Fitting an antibody to an archaeal Amphi-Trp protein

An aspartate sits at the end of a helix in the target, an Amphi-Trp domain-containing protein from Archaea. Around it lie a loop carrying a proline and a glutamate, and a neighbouring helix with two adjacent tryptophans. The binder facing this site is an antibody Fv.

Target sequence: METFDGDEAERRAVARHARDLADSGRYAADADVELTPEHVVVQLADAPEGSPADRWNWWLGALEVAHGGYAEFRLRNREE

Starting binder: VH: QVQLQESGPGLVKPSETLSLTCTVSGFSVSEANLHWVRQAPGKGLEWLGVIFPDGITIYNTPFTSRLTISVDTSKNQFSLKLSSVTAADTAVYYCARTFGGAFVHWGQGTLVTVSS VL: EIVLTQSPDFQSVTPKEKVTITCRASQSISSHLHWYQQKPDQSPKLLIKHASTLESGIPSRFSGSGSGTDFTLTINSLEAEDAATYYCQQQIGFPATFGQGTKLEIK

Folding the sequences together gives this model.
């Protein structure tokens, strides 16, 4: 997570949601591999430029299209 | 140096399966999102699908029933299979890699003609 | 699905003149719009990424601008070698989509 721009609180929130996703077993069941910090970095690096939360939500969008059931792991956007 | 190169038969009969392989060098297939894009003669670019490092795939809606993208990590290759082809599937097929949603690296492209 | 509509479809152009190509997205894509050049029998080549960032090795006569739904590719002093087809593209989500293309020819 330290690889992407964004404030420290946002990076920690992404890390917490990544742990929640890993603990759910959903990702391991769908991808047949365990979610690791290194894997998350690889996936988010290809996301459109944005904050850590934006990149995380982009990747969850891809997982939702592929398998469904990932919306609950999204980080909330701050609407303006 | 990064290279992607498509290979496979240039002629496929209608109703059969189109099968292509992209050989990758300069990076591992396990570290990138890898795409297939095609272009019918004289037409625009059409995105077919992607395979992620973890093996998850997303296919463009018209192709979901006919398209399979897979990876062979030991050969550093990924492949495309498109079943039940028709003349409408005649196109140049490209394999490609994205960074931040932009297609930075492309293969040379290979023409596949669907004809009796 | 996000539709990208380019304008014009075709343009016959004179060397050294300024050329403008537009791309309109069916919904906001922020600045996540990319431009490609494709010459006959060649693969597409990335010119501009993220609306305005020039790719390494691309001549400075190419520039991009825009955000949201309206984007522009500009060639400030056209060269004969710029005769090609130009595509805009986005992948803010899935599927990735391309504009229909703009063909530039030399008068």
């Amino acid at each position: 997570m330290e690889t992407f721009d964004g404030d420290e609180a946002e990076r920690r929130a992404v890390a917490r949601h990544a742990r929640d996703l890993a603990d759910s077993g959903r990702y391991a069941a769908d991808a047949d591999v365990e979610l690791t910090p290194e894997h998350v970095v690889v996936q988010l690096a290809d996301a459109p430029e944005g904050s850590p939360a934006d990149r995380w939500n982009w990747w969850l969008g891809a997982l939702e299209v592929a398998h469904g059931g990932y919306a609950e792991f999204r980080l909330r956007n701050r609407e303006e | 140096q990064v290279q992607l190169q498509e290979s496979g038969p240039g002629l496929v009969k209608p109703s059969e399966t189109l099968s292509l392989t992209c050989t990758v060098s300069g990076f591992s297939v396990s570290e990138a999102n890898l795409h297939w894009v095609r272009q019918a003669p004289g037409k625009g670019l059409e995105w077919l699908g992607v395979i992620f490092p973890d093996g998850i795939t997303i296919y463009n809606t018209p192709f979901t029933s006919r398209l399979t993208i897979s990876v062979d990590t030991s050969k550093n290759q990924f492949s495309l299979k498109l079943s039940s082809v028709t003349a409408a599937d005649t196109a140049v097929y490209y394999c490609a890699r994205t960074f931040g949603g932009a297609f930075v690296h492309w293969g040379q492209g290979t023409l596949v003609t669907v004809s009796s | 699905e996000i539709v990208l509509t380019q304008s014009p479809d075709f343009q016959s152009v004179t060397p050294k003149e300024k050329v403008t190509i537009t791309c309109r997205a069916s919904q906001s894509i922020s600045s996540h719009l990319h431009w490609y050049q494709q010459k006959p029998d060649q693969s597409p080549k990335l010119l501009i990424k993220h609306a305005s960032t020039l790719e390494s090795g691309i001549p400075s006569r190419f520039s991009g601008s825009g955000s949201g739904t309206d984007f522009t590719l500009t060639i400030n002093s056209l060269e004969a070698e710029d005769a090609a087809t130009y595509y805009c593209q986005q992948q803010i989500g899935f599927p990735a989509t391309f504009g229909q293309g703009t063909k530039l020819e030399i008068k």

Residues are numbered sequentially along each chain, not by an antibody convention. Every structure and outcome here is a computed view of the interface, not a laboratory measurement. Each candidate is built from and compared with the incumbent, the best design so far.

Q: Is the heavy-chain F52Y/G100I candidate predicted to improve on the starting binder?

A: No, it is a large predicted step backward. In the incumbent, heavy-chain F52 rests against target A62, and the backbone of heavy-chain G100, in CDR-H3, hydrogen-bonds to target D46. The candidate cannot be placed reliably on the target. Either the added hydroxyl or the branched isoleucine might crowd the interface, but their effects cannot be separated.

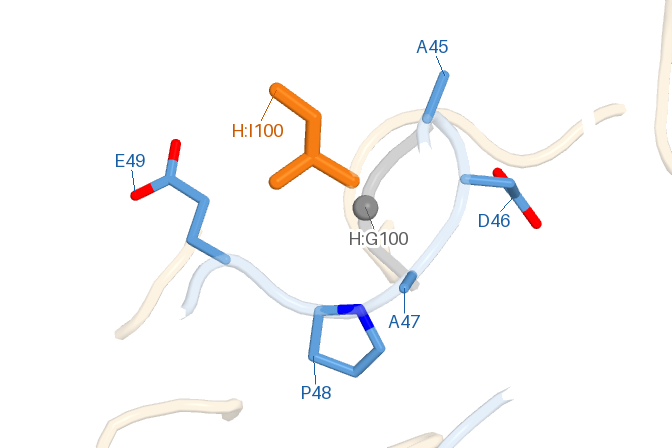
Heavy-chain G100I is laid onto the incumbent's pose beside target A45 to E49, with the old side chain gray, the new one orange and target residues blue. Only one of the repeated predictions is pictured each time, with dashes for its possible hydrogen bonds; the text goes by what most predictions agree on, which may be fewer bonds.

Q: If heavy-chain G100V were adopted, would it be worth keeping?

A: No, predicted binding declines sharply. This substitution alone leaves the binder without a dependable pose. Valine, like isoleucine, branches right next to the backbone, which may keep the loop from taking the shape that hydrogen-bonds to target D46.

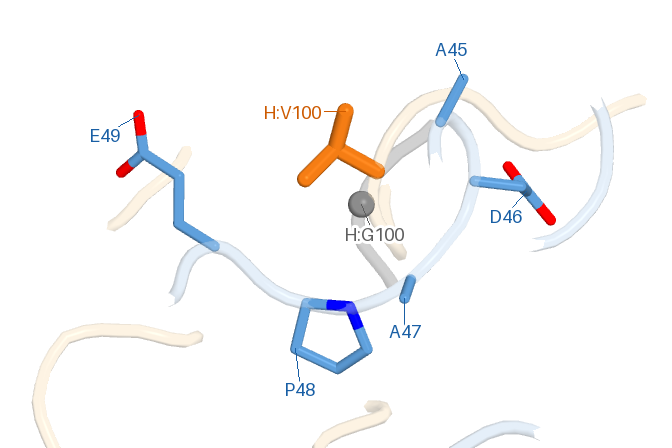
Heavy-chain G100V is shown with target A45, D46, A47, P48 and E49.

Q: What happens to predicted affinity when heavy-chain T98E is introduced?

A: Predicted affinity falls steeply. The incumbent's T98, in CDR-H3, hydrogen-bonds to target D46, while the candidate finds no convincing placement. A likely reason is that glutamate replaces a small hydrogen-bond donor with a longer, negative side chain beside another negative charge.

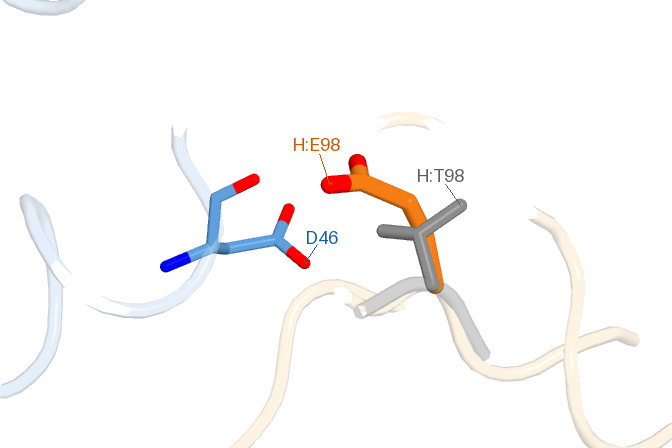
Heavy-chain T98E is laid onto the incumbent's pose next to target D46.

Q: In which direction is heavy-chain N33R/G100R expected to shift affinity?

A: Upward; predicted affinity rises greatly. Heavy-chain N33, in CDR-H1, touches and hydrogen-bonds to target D46. Arginine there forms a salt bridge with D46, hydrogen-bonds to target Q43 and to the backbones of both, and lies against target W58.

Heavy-chain R100 keeps the glycine's backbone hydrogen bonds to target D46. It also leans on target D46 and A47, hydrogen-bonds to the A45 backbone and forms a salt bridge with E49, although it comes near the target's positive R55. Position 100 therefore has room for a long side chain. Elsewhere, heavy-chain T98 loses its bond to target D46, while heavy-chain F52 reaches target W58, heavy-chain I56 reaches target D30, and heavy-chain D54 gains a backbone hydrogen bond with target D32. Pairing positive charges with an acidic patch plausibly drives the gain, though neither arginine can be credited alone. This candidate becomes the incumbent.

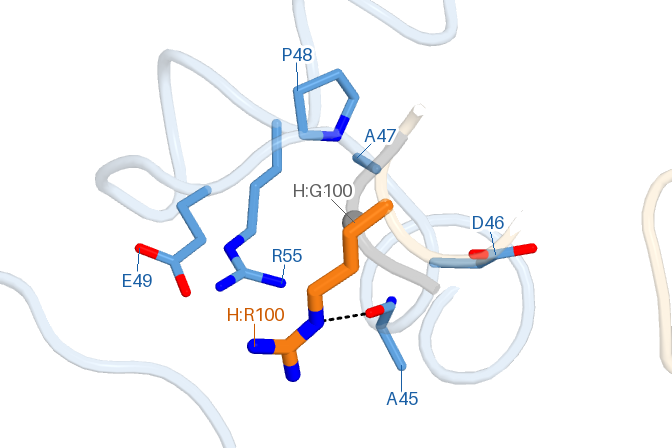
Heavy-chain G100R is shown with target A45 to E49 and R55.

Q: Does the heavy-chain R33G candidate lose predicted affinity?

A: Yes, a great deal of predicted affinity is lost. Glycine removes the side chain that engages target Q43, D46 and W58, and no trustworthy pose remains. Heavy-chain R100 is still present, so it appears unable to compensate.

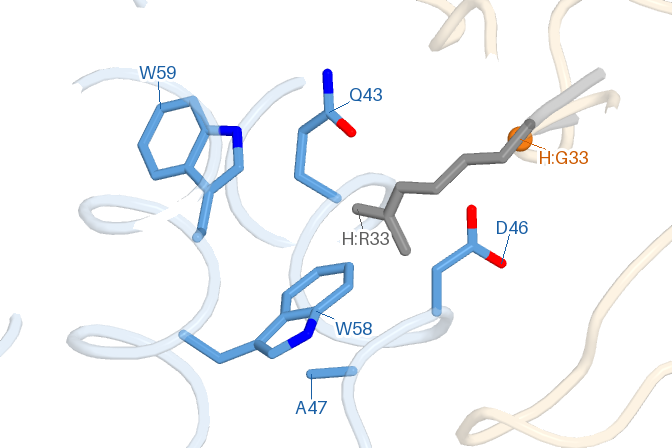
Heavy-chain R33G is shown with target Q43, D46, A47, W58 and W59.

Q: Does heavy-chain F99M/G101S weaken the modelled interaction?

A: Yes, the modelled interaction is much weaker. In the incumbent's CDR-H3, F99 presses against target D46 and G101 has no lasting contact. Methionine only grazes D46, and serine just brushes target P48. Heavy-chain R100 also loses contact with target A47, and heavy-chain D54 loses its backbone bond with target D32. The aromatic ring, the flexible glycine or both may help seat the loop.

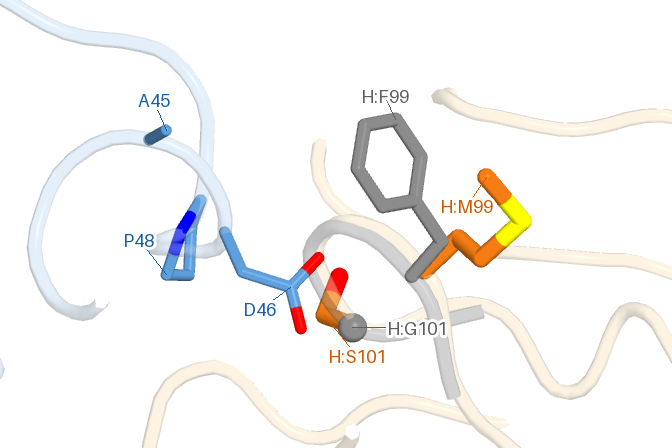
Heavy-chain F99M/G101S is shown with target A45, D46 and P48.

Q: Is heavy-chain F52L with light-chain F94R a predicted improvement over the incumbent?

A: No, it is predicted to be a long step backward, with no reliable pose. Both phenylalanines, in CDR-H2 and CDR-L3, lie against target W58 and A62, and the heavy-chain ring also meets target W59. Leucine offers less flat surface and arginine brings charge to a nonpolar patch, so either could be responsible.

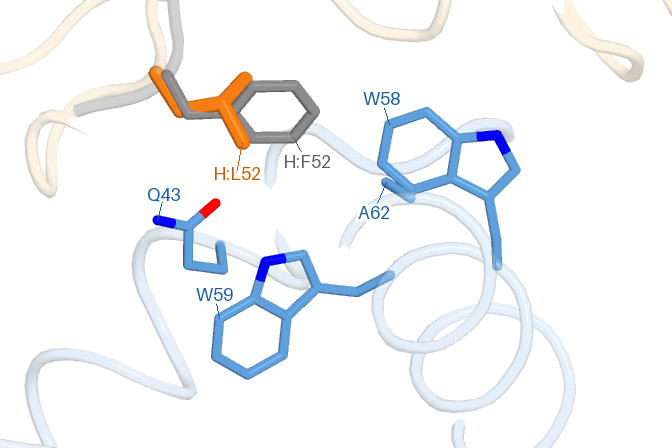
Heavy-chain F52L is laid onto the incumbent's pose near target Q43, W58, W59 and A62.

Q: Would heavy-chain F52I/R100H be worth keeping?

A: No, computed binding declines severely, and the binder's placement becomes uncertain. Isoleucine removes the ring that meets target W58, W59 and A62. Histidine is shorter than arginine and mostly neutral, so it probably cannot maintain the salt bridge to target E49. How the loss divides between them is unknown.

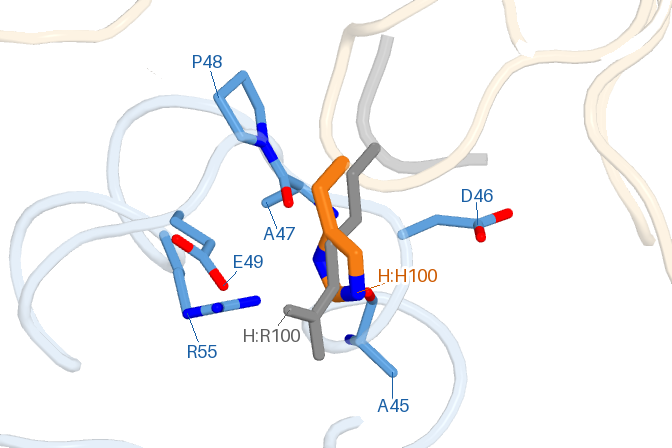
Heavy-chain R100H is shown with target A45 to E49 and R55.

Q: What happens to predicted affinity when heavy-chain R33M and light-chain H50R are introduced?

A: Predicted affinity falls a long way. Methionine still touches target D46 and W58, and its backbone hydrogen-bonds to D46, but the salt bridge and the bonds to target Q43 disappear. Light-chain H50, in CDR-L2, only skims target E49, and arginine there finds no stable partner. CDR-H2 gains contacts with target V42 and Q43 while losing others with D30, A31 and D32. The missing polar network at heavy-chain position 33 seems the likelier cause, though it is not isolated here.

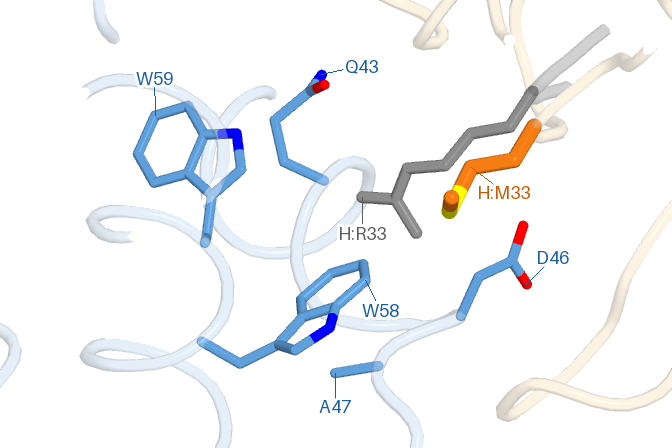
Heavy-chain R33M is shown with target Q43, D46, A47, W58 and W59.

Q: Which way is heavy-chain D54I with light-chain H50R expected to move affinity?

A: Downward; predicted affinity drops heavily. The incumbent's D54, in CDR-H2, hydrogen-bonds to target Y27, touches target A31 and pairs backbones with target D32. The candidate has no credible pose. Isoleucine may be too bulky for this loop position, but the light-chain substitution, which replaces a histidine grazing target E49, could also contribute.

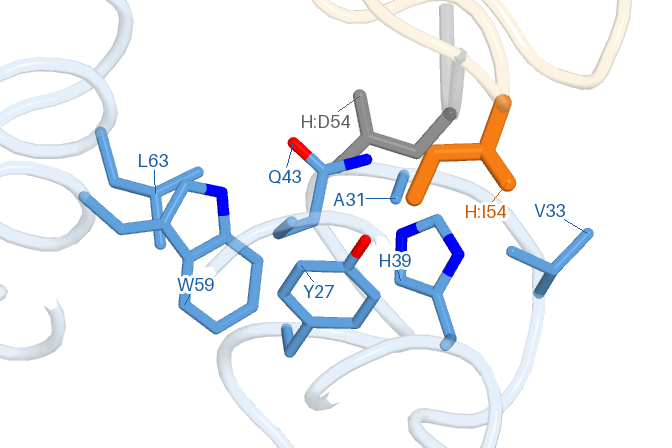
Heavy-chain D54I is shown with target residues including Y27, A31, H39 and Q43.

Q: Does the heavy-chain R33M/G101K candidate lose predicted affinity?

A: Yes, the predicted loss is large, and no dependable pose emerges. Methionine cannot form the arginine's salt bridge with target D46. Lysine adds a positive charge where the incumbent has no lasting contact, and may disturb CDR-H3. Preserving the binder's net charge is evidently not enough.

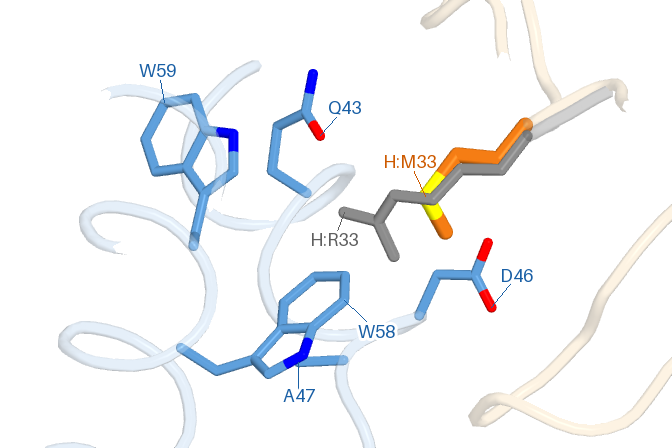
Heavy-chain R33M is laid onto the incumbent's pose beside target Q43, D46, A47, W58 and W59.

Q: Does heavy-chain R33K/I56K weaken the modelled interaction?

A: Yes, it weakens greatly in the prediction, leaving the pose unresolved. Lysine keeps the charge at position 33 but lacks arginine's flat, branched tip, which can hydrogen-bond in several directions. Heavy-chain I56 nestles among target D30, A31, L63 and H67, where a charge may be costly to bury. Since the substitutions come together, this does not show that either lysine fails alone.

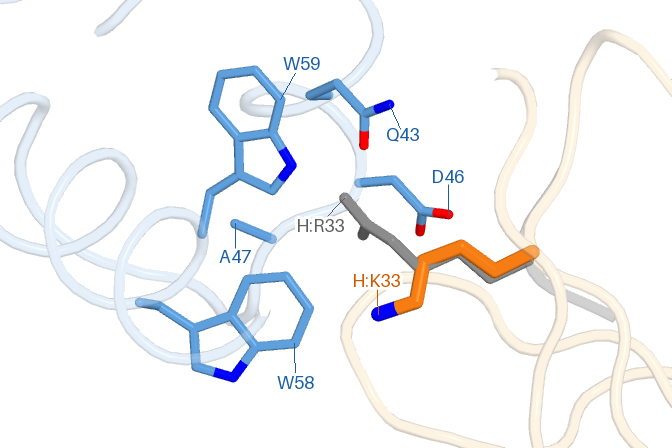
Heavy-chain R33K is laid onto the incumbent's pose beside target Q43, D46, A47, W58 and W59.

Q: Is heavy-chain E31L with light-chain G93D a predicted improvement over the incumbent?

A: Yes, it is a predicted improvement. Neither position, in CDR-H1 and CDR-L3 respectively, holds a persistent contact with the target before or after, so the contacts do not explain the gain. Both substitutions pass into the new incumbent.

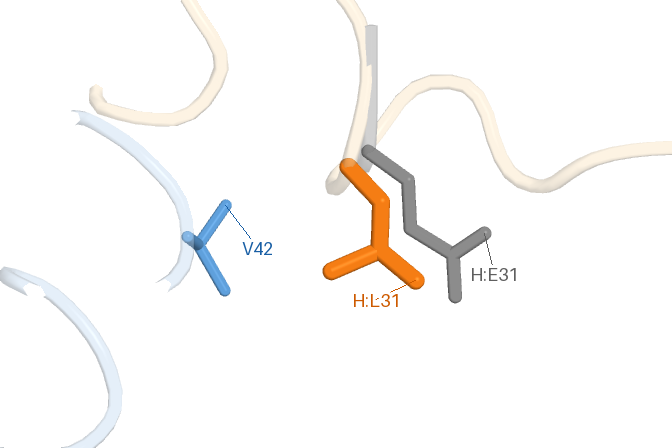
Heavy-chain E31L is shown with target V42.

Q: If heavy-chain R33M and light-chain H32F were adopted, would they be worth keeping?

A: No, predicted binding declines steeply. In CDR-L1, phenylalanine meets target P48 and E49 just as histidine does. Methionine stays against target D46 and W58 but makes none of the arginine's polar bonds, and CDR-H2 again trades contacts at target D30 to D32 for ones at V42 and Q43. This suggests that filling the space at heavy-chain position 33 cannot replace charge and hydrogen bonding.

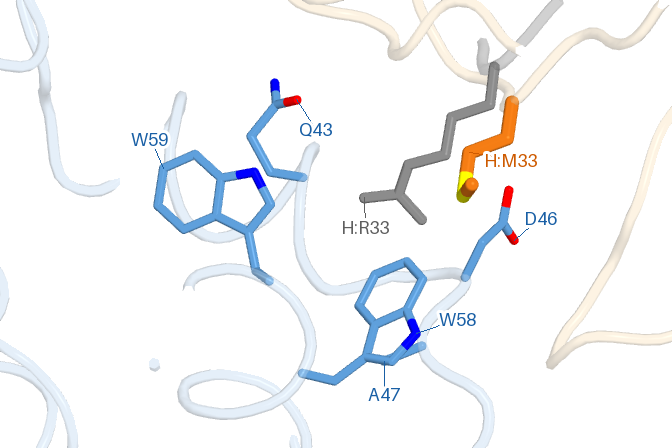
Heavy-chain R33M is shown among target Q43, D46, A47, W58 and W59.

Q: What happens to predicted affinity when heavy-chain D54G is introduced?

A: Predicted affinity rises. Glycine gives up the aspartate's hydrogen bonds to target Y27 and Q43 and its packing against Y27 and A31, yet keeps the backbone bond with target D32. Neighbouring heavy-chain P53 now settles against target V42 and Q43, and its backbone hydrogen-bonds to Q43. Removing the side chain may let the loop fit more closely, which would also agree with the poor showing of the candidate carrying isoleucine here. The substitution is kept.

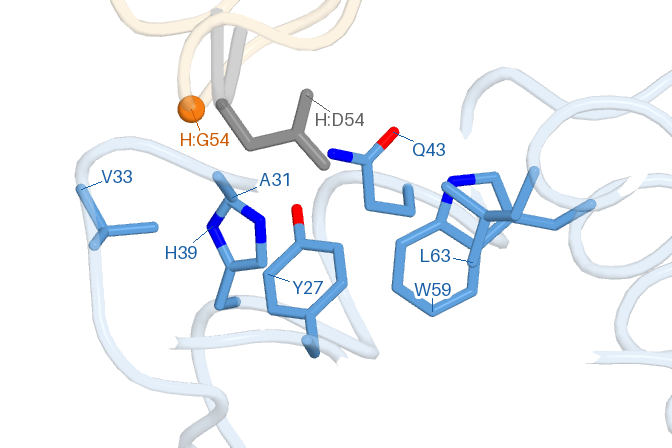
Heavy-chain D54G is shown with target residues including Y27, A31, H39 and Q43.

The best design overall carries heavy-chain E31L/N33R/D54G/G100R and light-chain G93D. It is predicted to bind far better than the starting binder, and in its confidently modelled interface heavy-chain L31 touches target V42.

Final binder: VH: QVQLQESGPGLVKPSETLSLTCTVSGFSVSLARLHWVRQAPGKGLEWLGVIFPGGITIYNTPFTSRLTISVDTSKNQFSLKLSSVTAADTAVYYCARTFRGAFVHWGQGTLVTVSS VL: EIVLTQSPDFQSVTPKEKVTITCRASQSISSHLHWYQQKPDQSPKLLIKHASTLESGIPSRFSGSGSGTDFTLTINSLEAEDAATYYCQQQIDFPATFGQGTKLEIK

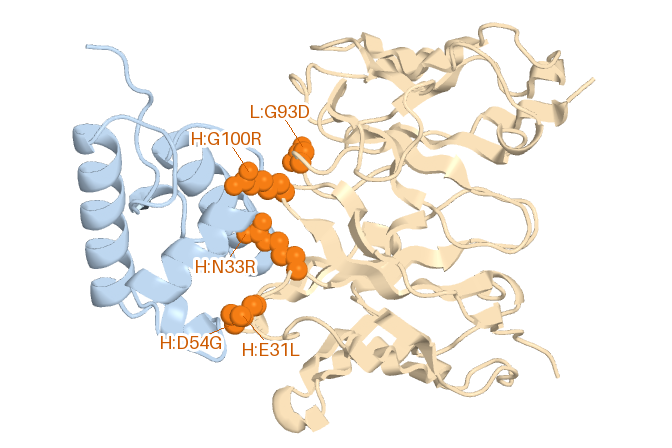
The final complex is shown with the target pale blue, the binder pale orange and the side chains that differ from the start as orange spheres.

For this target, the predictions favor well-placed positive charge around D46 and E49. Arginine at heavy-chain 33 ties together target Q43, D46 and W58, and arginine at heavy-chain 100 reaches target E49 while its backbone holds D46, with heavy-chain F99 and G101 on either side. The target's nonpolar helix face is met by aromatic rings at heavy-chain 52 and light-chain 94 and by isoleucines at heavy-chain 56 and 58. At heavy-chain 54, glycine is favored over a hydrogen-bonding aspartate.

The predictions disfavor glutamate at heavy-chain 98 beside target D46, branching close to the backbone at heavy-chain 100, and giving up the arginine at heavy-chain 33. Less certainly, because the evidence comes from paired substitutions, they also argue against replacing the interface phenylalanines, adding bulk at heavy-chain 54 or putting charge against the nonpolar face.